Fitting an antibody Fv to a DUF4325 domain-containing protein

The surface this antibody covers on its target, a DUF4325 domain-containing protein from Gammaproteobacteria, is built from helices and adjoining loops. It offers leucines and aromatic rings, exposed backbone and several charged side chains. All structures and binding changes here are computed predictions, not laboratory measurements.

Target sequence: MINFEKLGGRVYVGRPDGVLARKYFKIDEYEQEKNFPVEIFFPDNARTLTSSFFLGMFGNSVRTAGSKEGFLTRFKFTANSQIMAEVDAGISEALSARK

Starting Fv: VH: QVQLVQSGAEVKKPGASVKVSCKGSGYTDALVYIHWVRQAPGQRLEWIGEIDPEDGDTKYNQKFKGRVTLTVDISASTAYMELSSLRSEDTAVYYCARSPNLRSFGGILFIWGQGTLVTVSS VL: DVVMTQSPLSLPVTPGEPASISCRSSQSLVNSYGNIRLNWYLQKPGQSPQLLIYGASNRASGVPDRFSGSGSGTDFTLKISRVEAEDVGVYYCMQGLQAPHTFGQGTKVEIK

A model of the two together, with the target as the first chain:
């Protein structure tokens, strides 16, 4: 289980921060061991999740899954509606770069 | 290119105050933690404090309690450190530095300003 | 406050030879997620500090492969596999676990 409250903020921006969050939660280990689904929780007061942060943290996982449906089968997000919309935008951005 | 550009050198008398600015350039309105670190001549680096620009929340090194104030002007992308009641031992180079936006990554100071020499002499 | 202790404090080196710097903390730098909160900085003569290593062993962007970090708990090491002339300066370890964040005394690396 991954809880964004442990990152100590409400604004999730920038690719470097996304990469650090990926290492912090050891997402590469979940990928290698195929320990799915991974539960992802955002605090209720989360405000912003930019595509750059999302790509830093999850972009490789989206591309490995190959589709939005495949990715969301592996990673289950619990967040407010704004953050969920930003997750959707980040997934689309990651899949568009494959083109 | 993201950089932190600090205000110029200052010469002050004991008992005065100094306010050092730290302006971000080349980045958006994204909120980022700014830390302040100083280095007296021949001494180790010394952390002064940090400020969360989102709500202005601060943490200070108790050594400076009551003498240091950190602020941010978000519209100007500028952080400030004001140090009051200056003493000769406050003579140092003062740096601002950026950590990742998230508090759990505090202490990873990946972008540093050029430093501001503050000289306090009687 | 967490006390950070470096050794040696002065390290004259010959270019092309390895260098090793030790850092010890007064308490464990591992947080509740198992992340190591130890960072290394280099301050070249007349310059601002620059990040070399974060999380004990992760090289920062643009840092050459000759720099490596290791350690866990309270004992940490920075190694330079082959020192180059541009590597001179003062190396600092820093704990990022808790405020006030604290630095070691510094290790001055210079060409002998």
């Amino acid at each position: 289980m991954i809880n964004f409250e442990k990152l100590g903020g409400r604004v999730y921006v920038g690719r470097p921060d996304g990469v650090l969050a990926r290492k912090y939660f050891k997402i590469d280990e979940y990928e290698q061991e195929k320990n799915f689904p991974v539960e992802i929780f955002f605090p209720d007061n989360a405000r912003t999740l930019t595509s750059s942060f999302f790509l830093g943290m999850f972009g490789n996982s989206v591309r490995t899954a190959g589709s939005k449906e495949g990715f969301l089968t592996r990673f289950k997000f619990t967040a407010n509606s704004q953050i969920m919309a930003e997750v959707d935008a980040g997934i689309s951005e990651a899949l568009s770069a494959r083109k | 290119q993201v950089q932190l550009v600090q205000s110029g050198a200052e010469v002050k008398k004991p008992g005065a105050s100094v306010k050092v600015s730290c302006k971000g350039s080349g980045y958006t309105d994204a909120l980022v933690y700014i830390h302040w670190v100083r280095q007296a001549p021949g001494q180790r680096l010394e952390w002064i404090g940090e400020i969360d620009p989102e709500d202005g929340d601060t943490k200070y090194n108790q050594k400076f309690k009551g003498r240091v104030t950190l602020t941010v002007d978000i519209s100007a992308s500028t952080a400030y450190m004001e140090l009051s009641s200056l003493r000769s031992e406050d003579t140092a180079v003062y740096y601002c530095a950026r950590s990742p936006n998230l508090r759990s990554f505090g202490g990873i100071l990946f972008i540093w300003g050029q430093g501001t020499l503050v000289t306090v002499s009687s | 406050d967490v006390v950070m202790t470096q050794s040696p404090l002065s390290l004259p080196v010959t270019p092309g030879e390895p260098a090793s710097i030790s850092c010890r903390s007064s308490q464990s730098l591992v947080n509740s997620y198992g992340n190591i909160r130890l960072n290394w900085y280099l301050q070249k003569p007349g310059q601002s500090p620059q990040l070399l290593i974060y999380g004990a062993s992760n090289r920062a962007s643009g840092v050459p492969d000759r720099f490596s970090g290791s350690g866990s708990g309270t004992d940490f090491t920075l190694k330079i596999s082959r020192v180059e002339a541009e590597d001179v300066g003062v190396y600092y370890c820093m704990q990022g676990l808790q405020a006030p964040h604290t630095f070691g005394q510094g290790t001055k690396v210079e060409i002998k």

Binder residues carry H: (heavy chain) or L: (light chain) and are numbered sequentially along each chain; target residues have no prefix. At the start, CDR-H3 lays H:L102 and H:F105 against hydrophobic side chains around L7, while CDR-L1 meets Y24.

1. What happens if H:F105R puts a charge in CDR-H3? Result: The replacement is predicted to be damaging. The phenylalanine rests against L7, L20, A21 and Y24, whereas the arginine design has no reliable placement. This largely nonpolar patch probably cannot repay the cost of stripping water from a charge.

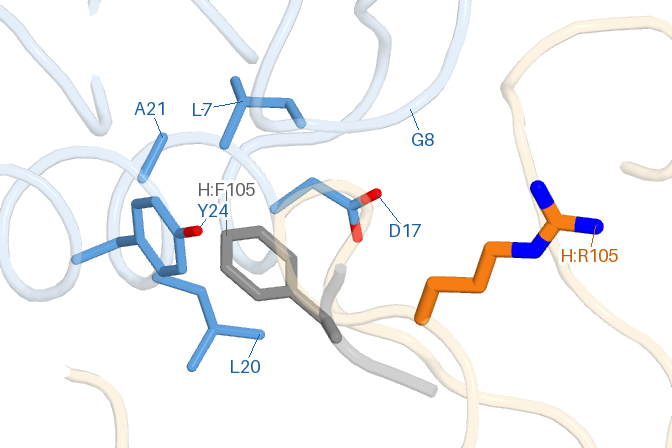
H:F105R overlaid on the earlier pose, with the old side chain gray, the new one orange and target residues including L7, L20 and Y24 blue. Each close-up shows one of several predicted models, with close polar atoms joined by dashes; only those that persist from model to model count as bonds in the text.

2. How does H:R103L in CDR-H3 fare alongside L:Y33F and L:N35V in CDR-L1? Result: Together they are predicted to be damaging. In the current lead, H:R103 bonds to the L7 backbone, L:Y33 touches K6, Y24 and F25, and L:N35 meets Y24. All three replacements remove polar groups, but the new pose is uncertain and none can be singled out.

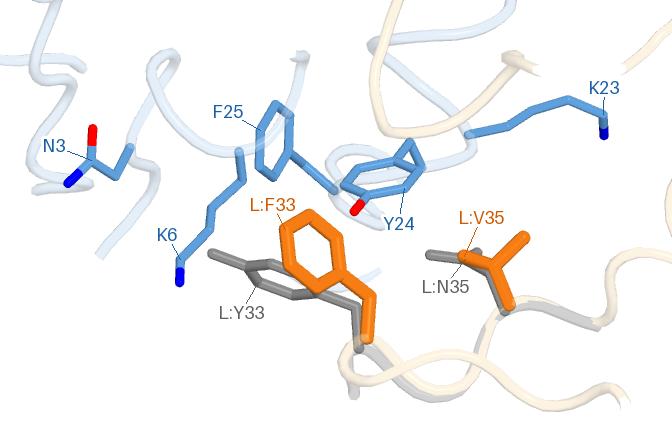
L:Y33F and L:N35V on the earlier pose, near K6, Y24 and F25.

3. What about L:N31T in CDR-L1? Result: This is predicted to be damaging. The asparagine only grazes Y24, and the threonine design cannot be placed with confidence. So faint a contact explains little; perhaps the branched threonine disturbs the loop.

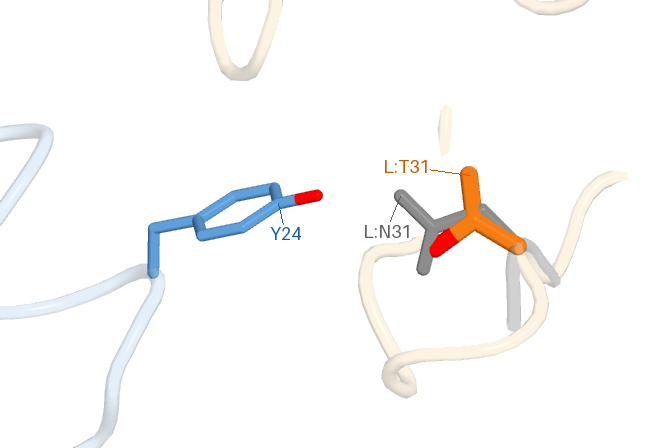
L:N31T on the earlier pose, beside Y24.

4. What follows when H:F105L exchanges the ring for an aliphatic side chain? Result: It is predicted to be tolerated, with no real change, so the current lead stays. Leucine keeps L20, A21 and Y24 but loses L7, while H:F110 picks up L20. Staying hydrophobic seems sufficient in this setting.

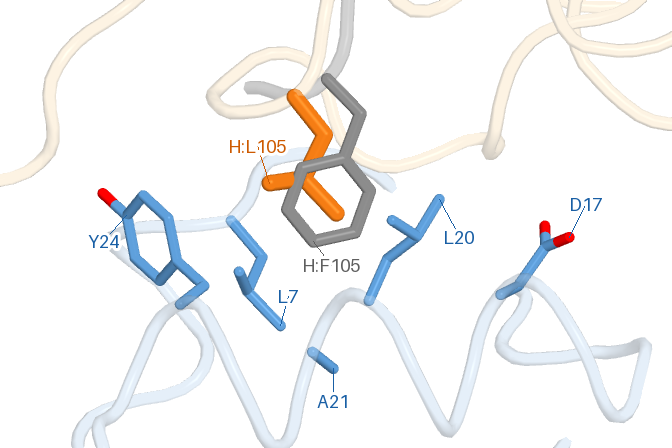
H:F105L among L7, L20, A21 and Y24.

5. What does H:R103L do alone? Result: It is predicted to be damaging, which could account for design 2. Arginine lies against G8 and makes a backbone-to-backbone hydrogen bond with L7; the leucine design yields no dependable pose. Leucine could make the same bond, so the contacts leave the cause open.

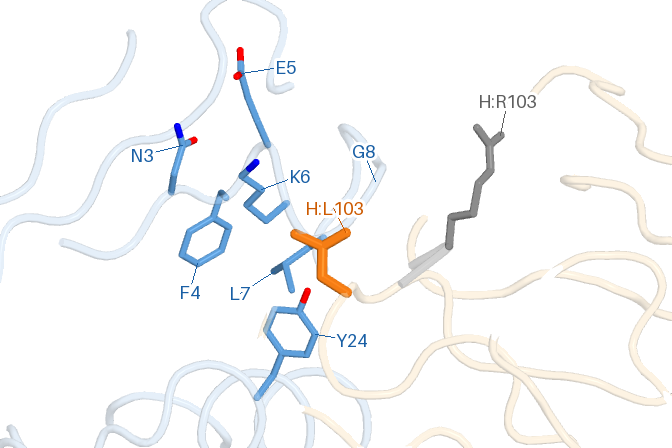
H:R103L on the earlier pose, near K6, L7 and G8.

6. How does CDR-H3 respond to H:L102K? Result: Lysine is predicted to be damaging. The leucine nestles against L7, Y12 and F53, and its replacement leaves the binding arrangement uncertain. A charged amine is probably a poor partner for this hydrophobic cluster.

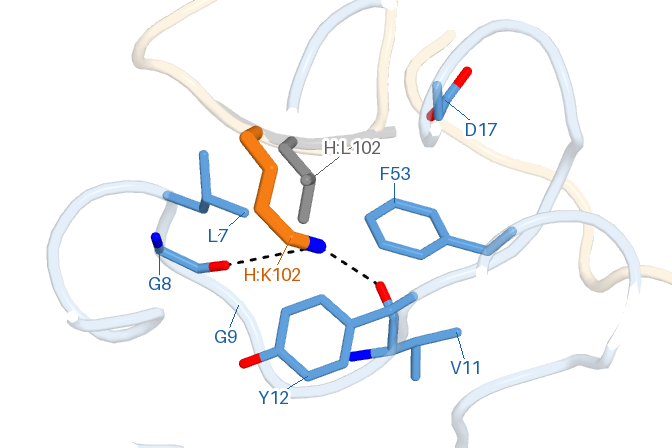
H:L102K with L7, Y12 and F53.

7. What if L:N35D turns a CDR-L1 amide into an acid? Result: The replacement is predicted to be advantageous, and this design becomes the current lead. Aspartate gives up the steady contact with Y24, and the binder shifts. H:V2 now meets P16, H:F110 meets L20, and H:R103 bonds to the E5 backbone. Meanwhile H:P100 leaves L20, H:F105 leaves A21, and H:N101 loses its backbone bond to D17. The benefit may come indirectly from this repositioning.

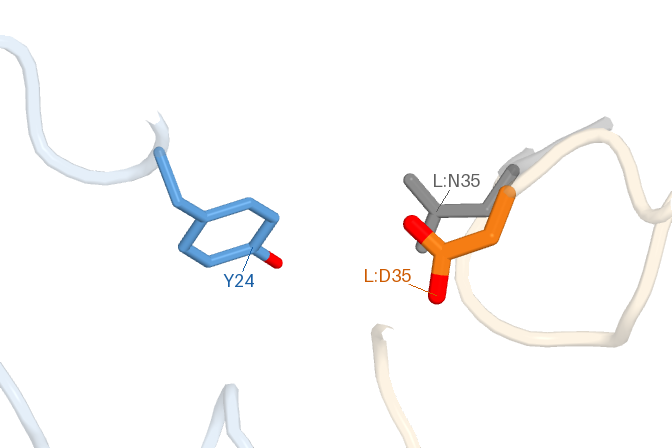
L:N35D near Y24, with the old binder overlaid on the new pose.

8. What comes of combining H:I108V and H:L109F in CDR-H3 with L:N31D? Result: The set is predicted to be tolerated, about level with the current lead, and is not kept. None of these positions holds the target steadily before or after, which may explain the indifference. Elsewhere, L:Y33 gains K6 and L:D35 bonds to Y24, while H:V2 loses P16.

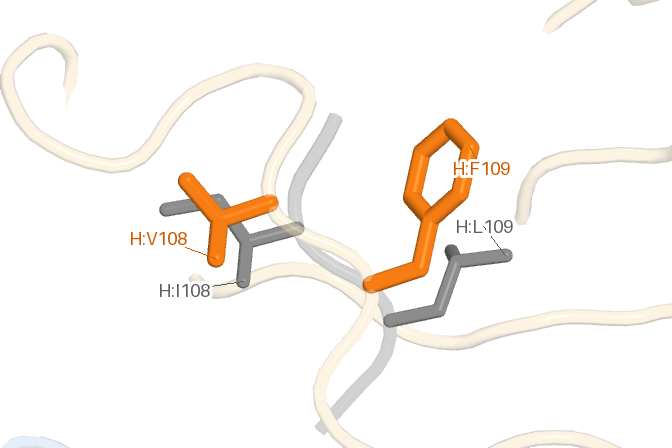
H:I108V and H:L109F, with no target residue close enough to draw.

9. How does H:R98Y, at the base of CDR-H3, turn out? Result: It is predicted to be severely damaging. Arginine forms a salt bridge with D17, and the tyrosine design has no trustworthy pose. A neutral ring cannot supply that charge pairing, the likely reason for the loss.

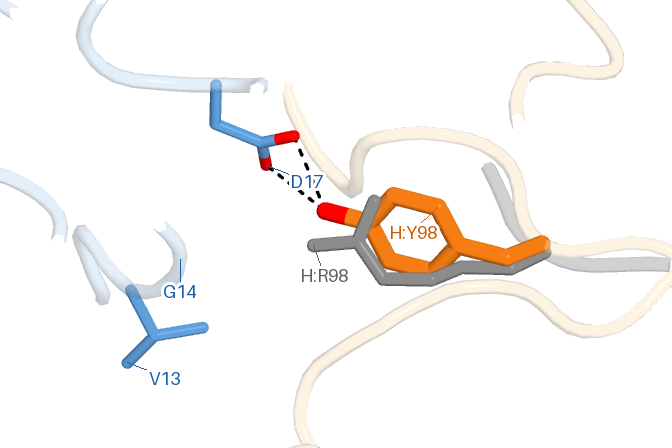
H:R98Y with V13, G14 and D17.

10. What if H:V32K in CDR-H1 joins H:F105K and H:F110Y? Result: The trio is predicted to be severely damaging. In the current lead, H:V32 brushes V13 and D17, H:F105 covers L7, L20 and Y24, and H:F110 touches L20; the new contacts are unresolved. A charge at H:105 recalls design 1, though any of the three may contribute.

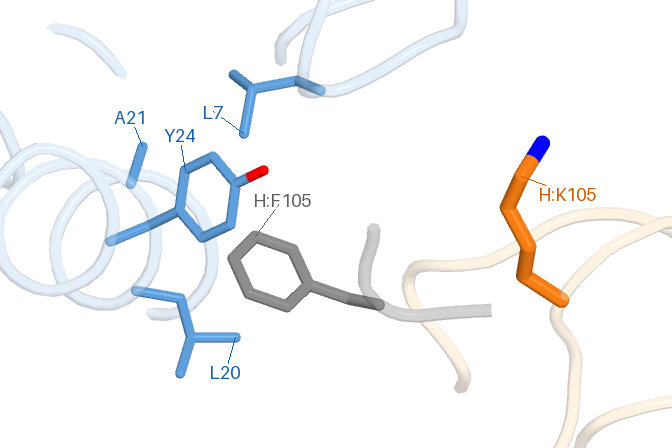
H:F105K on the earlier pose, among L7, L20, A21 and Y24.

11. What happens when H:S104A removes a hydroxyl from CDR-H3? Result: This is predicted to be strongly advantageous and is carried forward in the current lead. Serine's hydrogen bond to the K6 backbone disappears, but alanine keeps the backbone bond with L7 and the packing against L7 and Y24. H:F105 also regains A21. A small nonpolar group probably suits this spot better than a hydroxyl that must shed water.

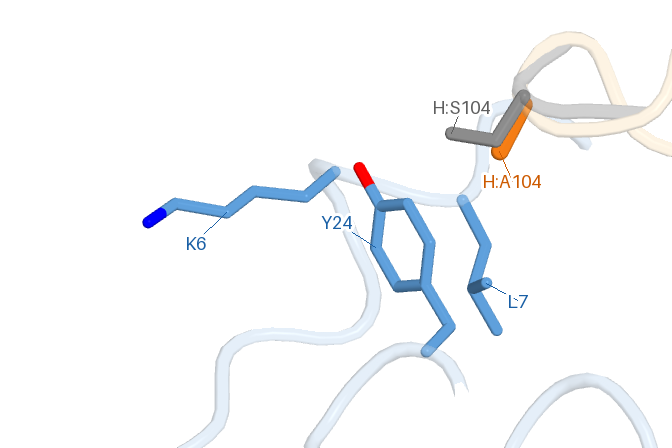
H:S104A with K6, L7 and Y24.

12. How does a swap between isomers, H:L102I, fare? Result: Isoleucine is predicted to be severely damaging. It keeps L7 and Y12 and even adds F53, while L:D35 bonds to Y24 and H:V2 loses P16. These contacts do not explain so large a drop; branching nearer the backbone may strain the loop.

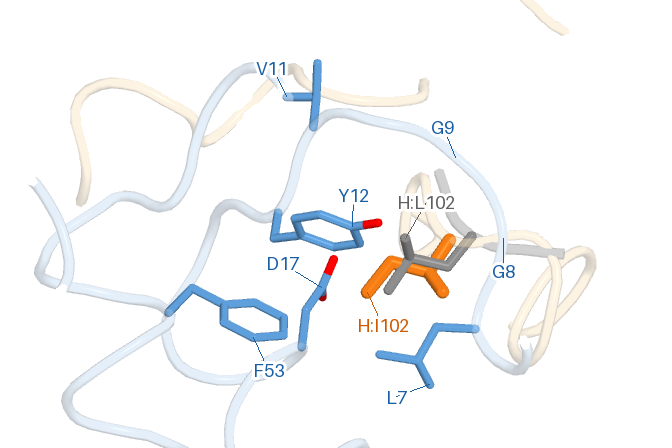
H:L102I with L7, Y12 and F53.

13. What does H:D29F do in CDR-H1? Result: It is predicted to be damaging. Aspartate hydrogen-bonds to S52 and the G14 backbone, whereas phenylalanine finds no lasting partner. New contacts elsewhere, including H:L31 with V13 and L:N58 with K23, apparently cannot make up for those polar bonds.

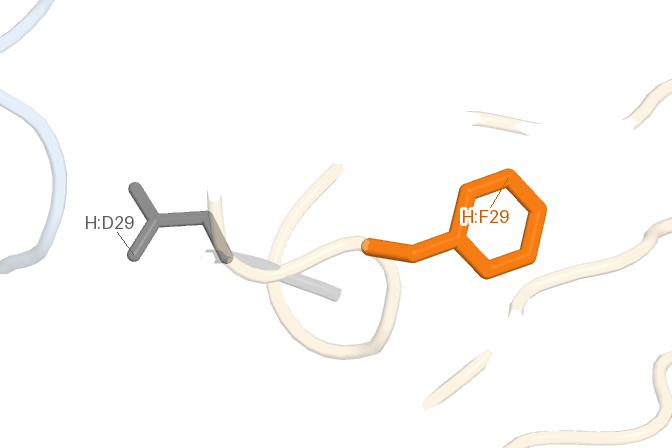
H:D29F, with the old binder overlaid on the new pose and no target residue close enough to draw.

14. Where do H:R98E, H:A104F and H:F105I take CDR-H3? Result: The combination is predicted to be severely damaging, with no credible pose. It puts an acid where arginine pairs with D17, a bulky ring where alanine fits against L7 and Y24, and a branched chain in place of the neighbouring ring. Repulsion, crowding and poorer packing are all plausible, but cannot be separated.

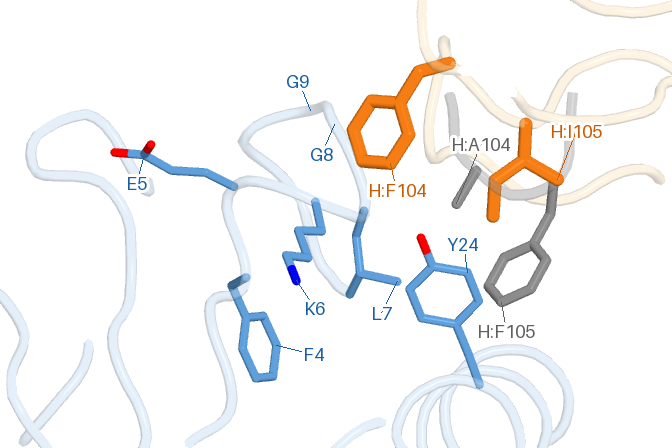
H:A104F and H:F105I on the earlier pose, near K6, L7 and Y24.

15. What does H:F105L do in the current lead? Result: Here it is predicted to be severely damaging. Leucine holds L7, L20 and Y24 but loses A21, and H:P100 trades D17 for L20. The same replacement is neutral in design 4, so L:N35D and H:S104A may create a fit that depends more on the full ring.

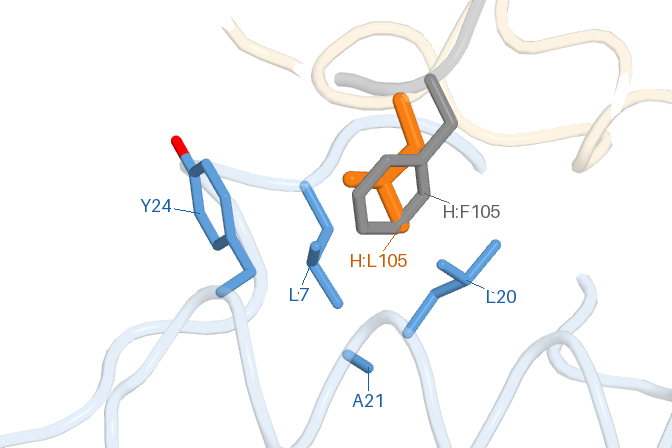
H:F105L with L7, L20, A21 and Y24.

16. What if H:V32L lengthens a CDR-H1 side chain? Result: The extra carbon is predicted to be damaging. Valine and leucine both merely skim V13 and D17, so target contacts offer no explanation.

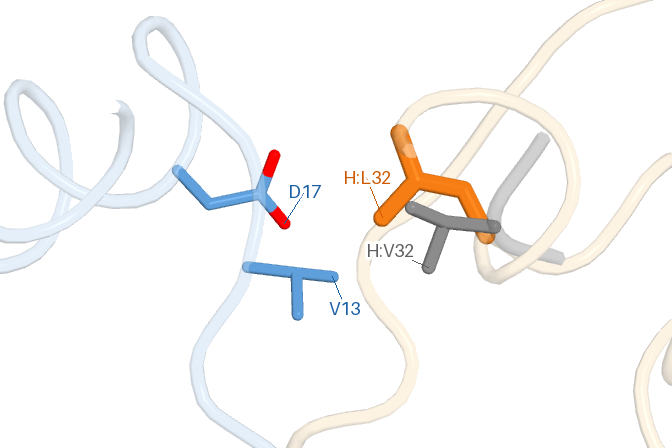
H:V32L near V13 and D17.

17. How do H:P100N, H:L102W and L:D35W work out together? Result: They are predicted to be severely damaging. Beforehand, H:P100 rests on D17, H:L102 on L7 and Y12, and L:D35 has no steady partner; afterwards the placement is unreliable. Losing proline's rigidity or adding either large ring could be responsible.

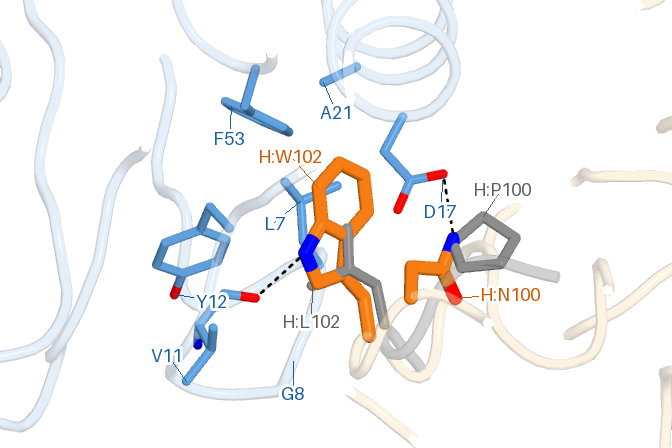
H:L102W and H:P100N near L7, Y12, D17 and F53.

18. What about H:D52N in CDR-H2 with H:L109F and H:F110H in CDR-H3? Result: The set is predicted to be advantageous and becomes the current lead. H:110 exchanges phenylalanine's contact with L20 for histidine's with P16, while the other two positions make no steady target contact before or after. Rings often pack well against proline, but no replacement can take sole credit.

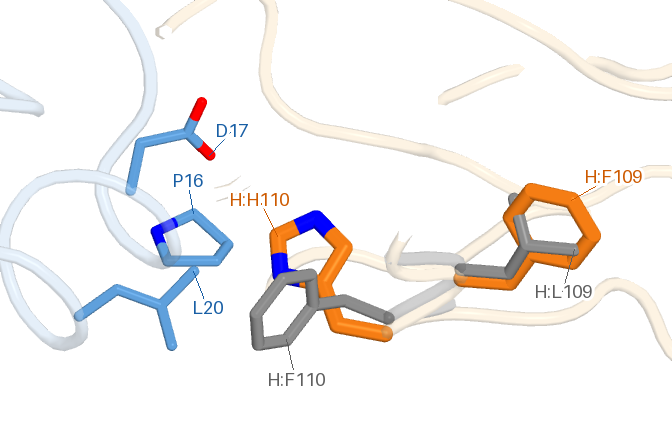
H:F110H and H:L109F with P16, D17 and L20.

Design 18 is the best overall, carrying L:N35D, H:S104A, H:D52N, H:L109F and H:F110H. It is predicted to bind far better than the starting design, and its interface is modelled with confidence.

Final Fv: VH: QVQLVQSGAEVKKPGASVKVSCKGSGYTDALVYIHWVRQAPGQRLEWIGEINPEDGDTKYNQKFKGRVTLTVDISASTAYMELSSLRSEDTAVYYCARSPNLRAFGGIFHIWGQGTLVTVSS VL: DVVMTQSPLSLPVTPGEPASISCRSSQSLVNSYGDIRLNWYLQKPGQSPQLLIYGASNRASGVPDRFSGSGSGTDFTLKISRVEAEDVGVYYCMQGLQAPHTFGQGTKVEIK

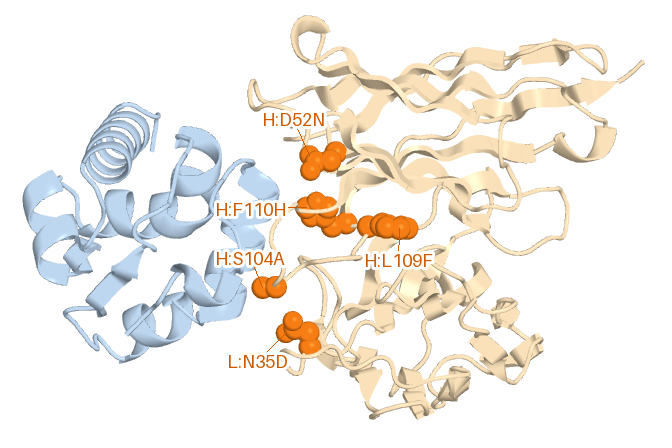
The whole final complex, with the target pale blue, the binder pale orange and side chains that differ from the start as orange spheres.

What, then, does this target want? The predictions favor a CDR-H3 with closely fitted hydrophobic side chains: leucine at H:102 against L7, Y12 and F53, alanine at H:104 against L7 and Y24, and phenylalanine at H:105 across L7, L20, A21 and Y24. The backbones of H:R103 and H:A104 hydrogen-bond to L7.

Around that core, they favor arginine at H:98 for D17 and a hydrogen-bonding aspartate at H:29 near G14. Aspartate is also preferred to asparagine at L:35, and histidine at H:110 belongs to a favorable combination. They argue against positive charges at H:102 or H:105, against trading H:R98, H:R103 or H:D29 for hydrophobic residues, and against assuming that a conservative replacement is safe, even one tolerated in an earlier design.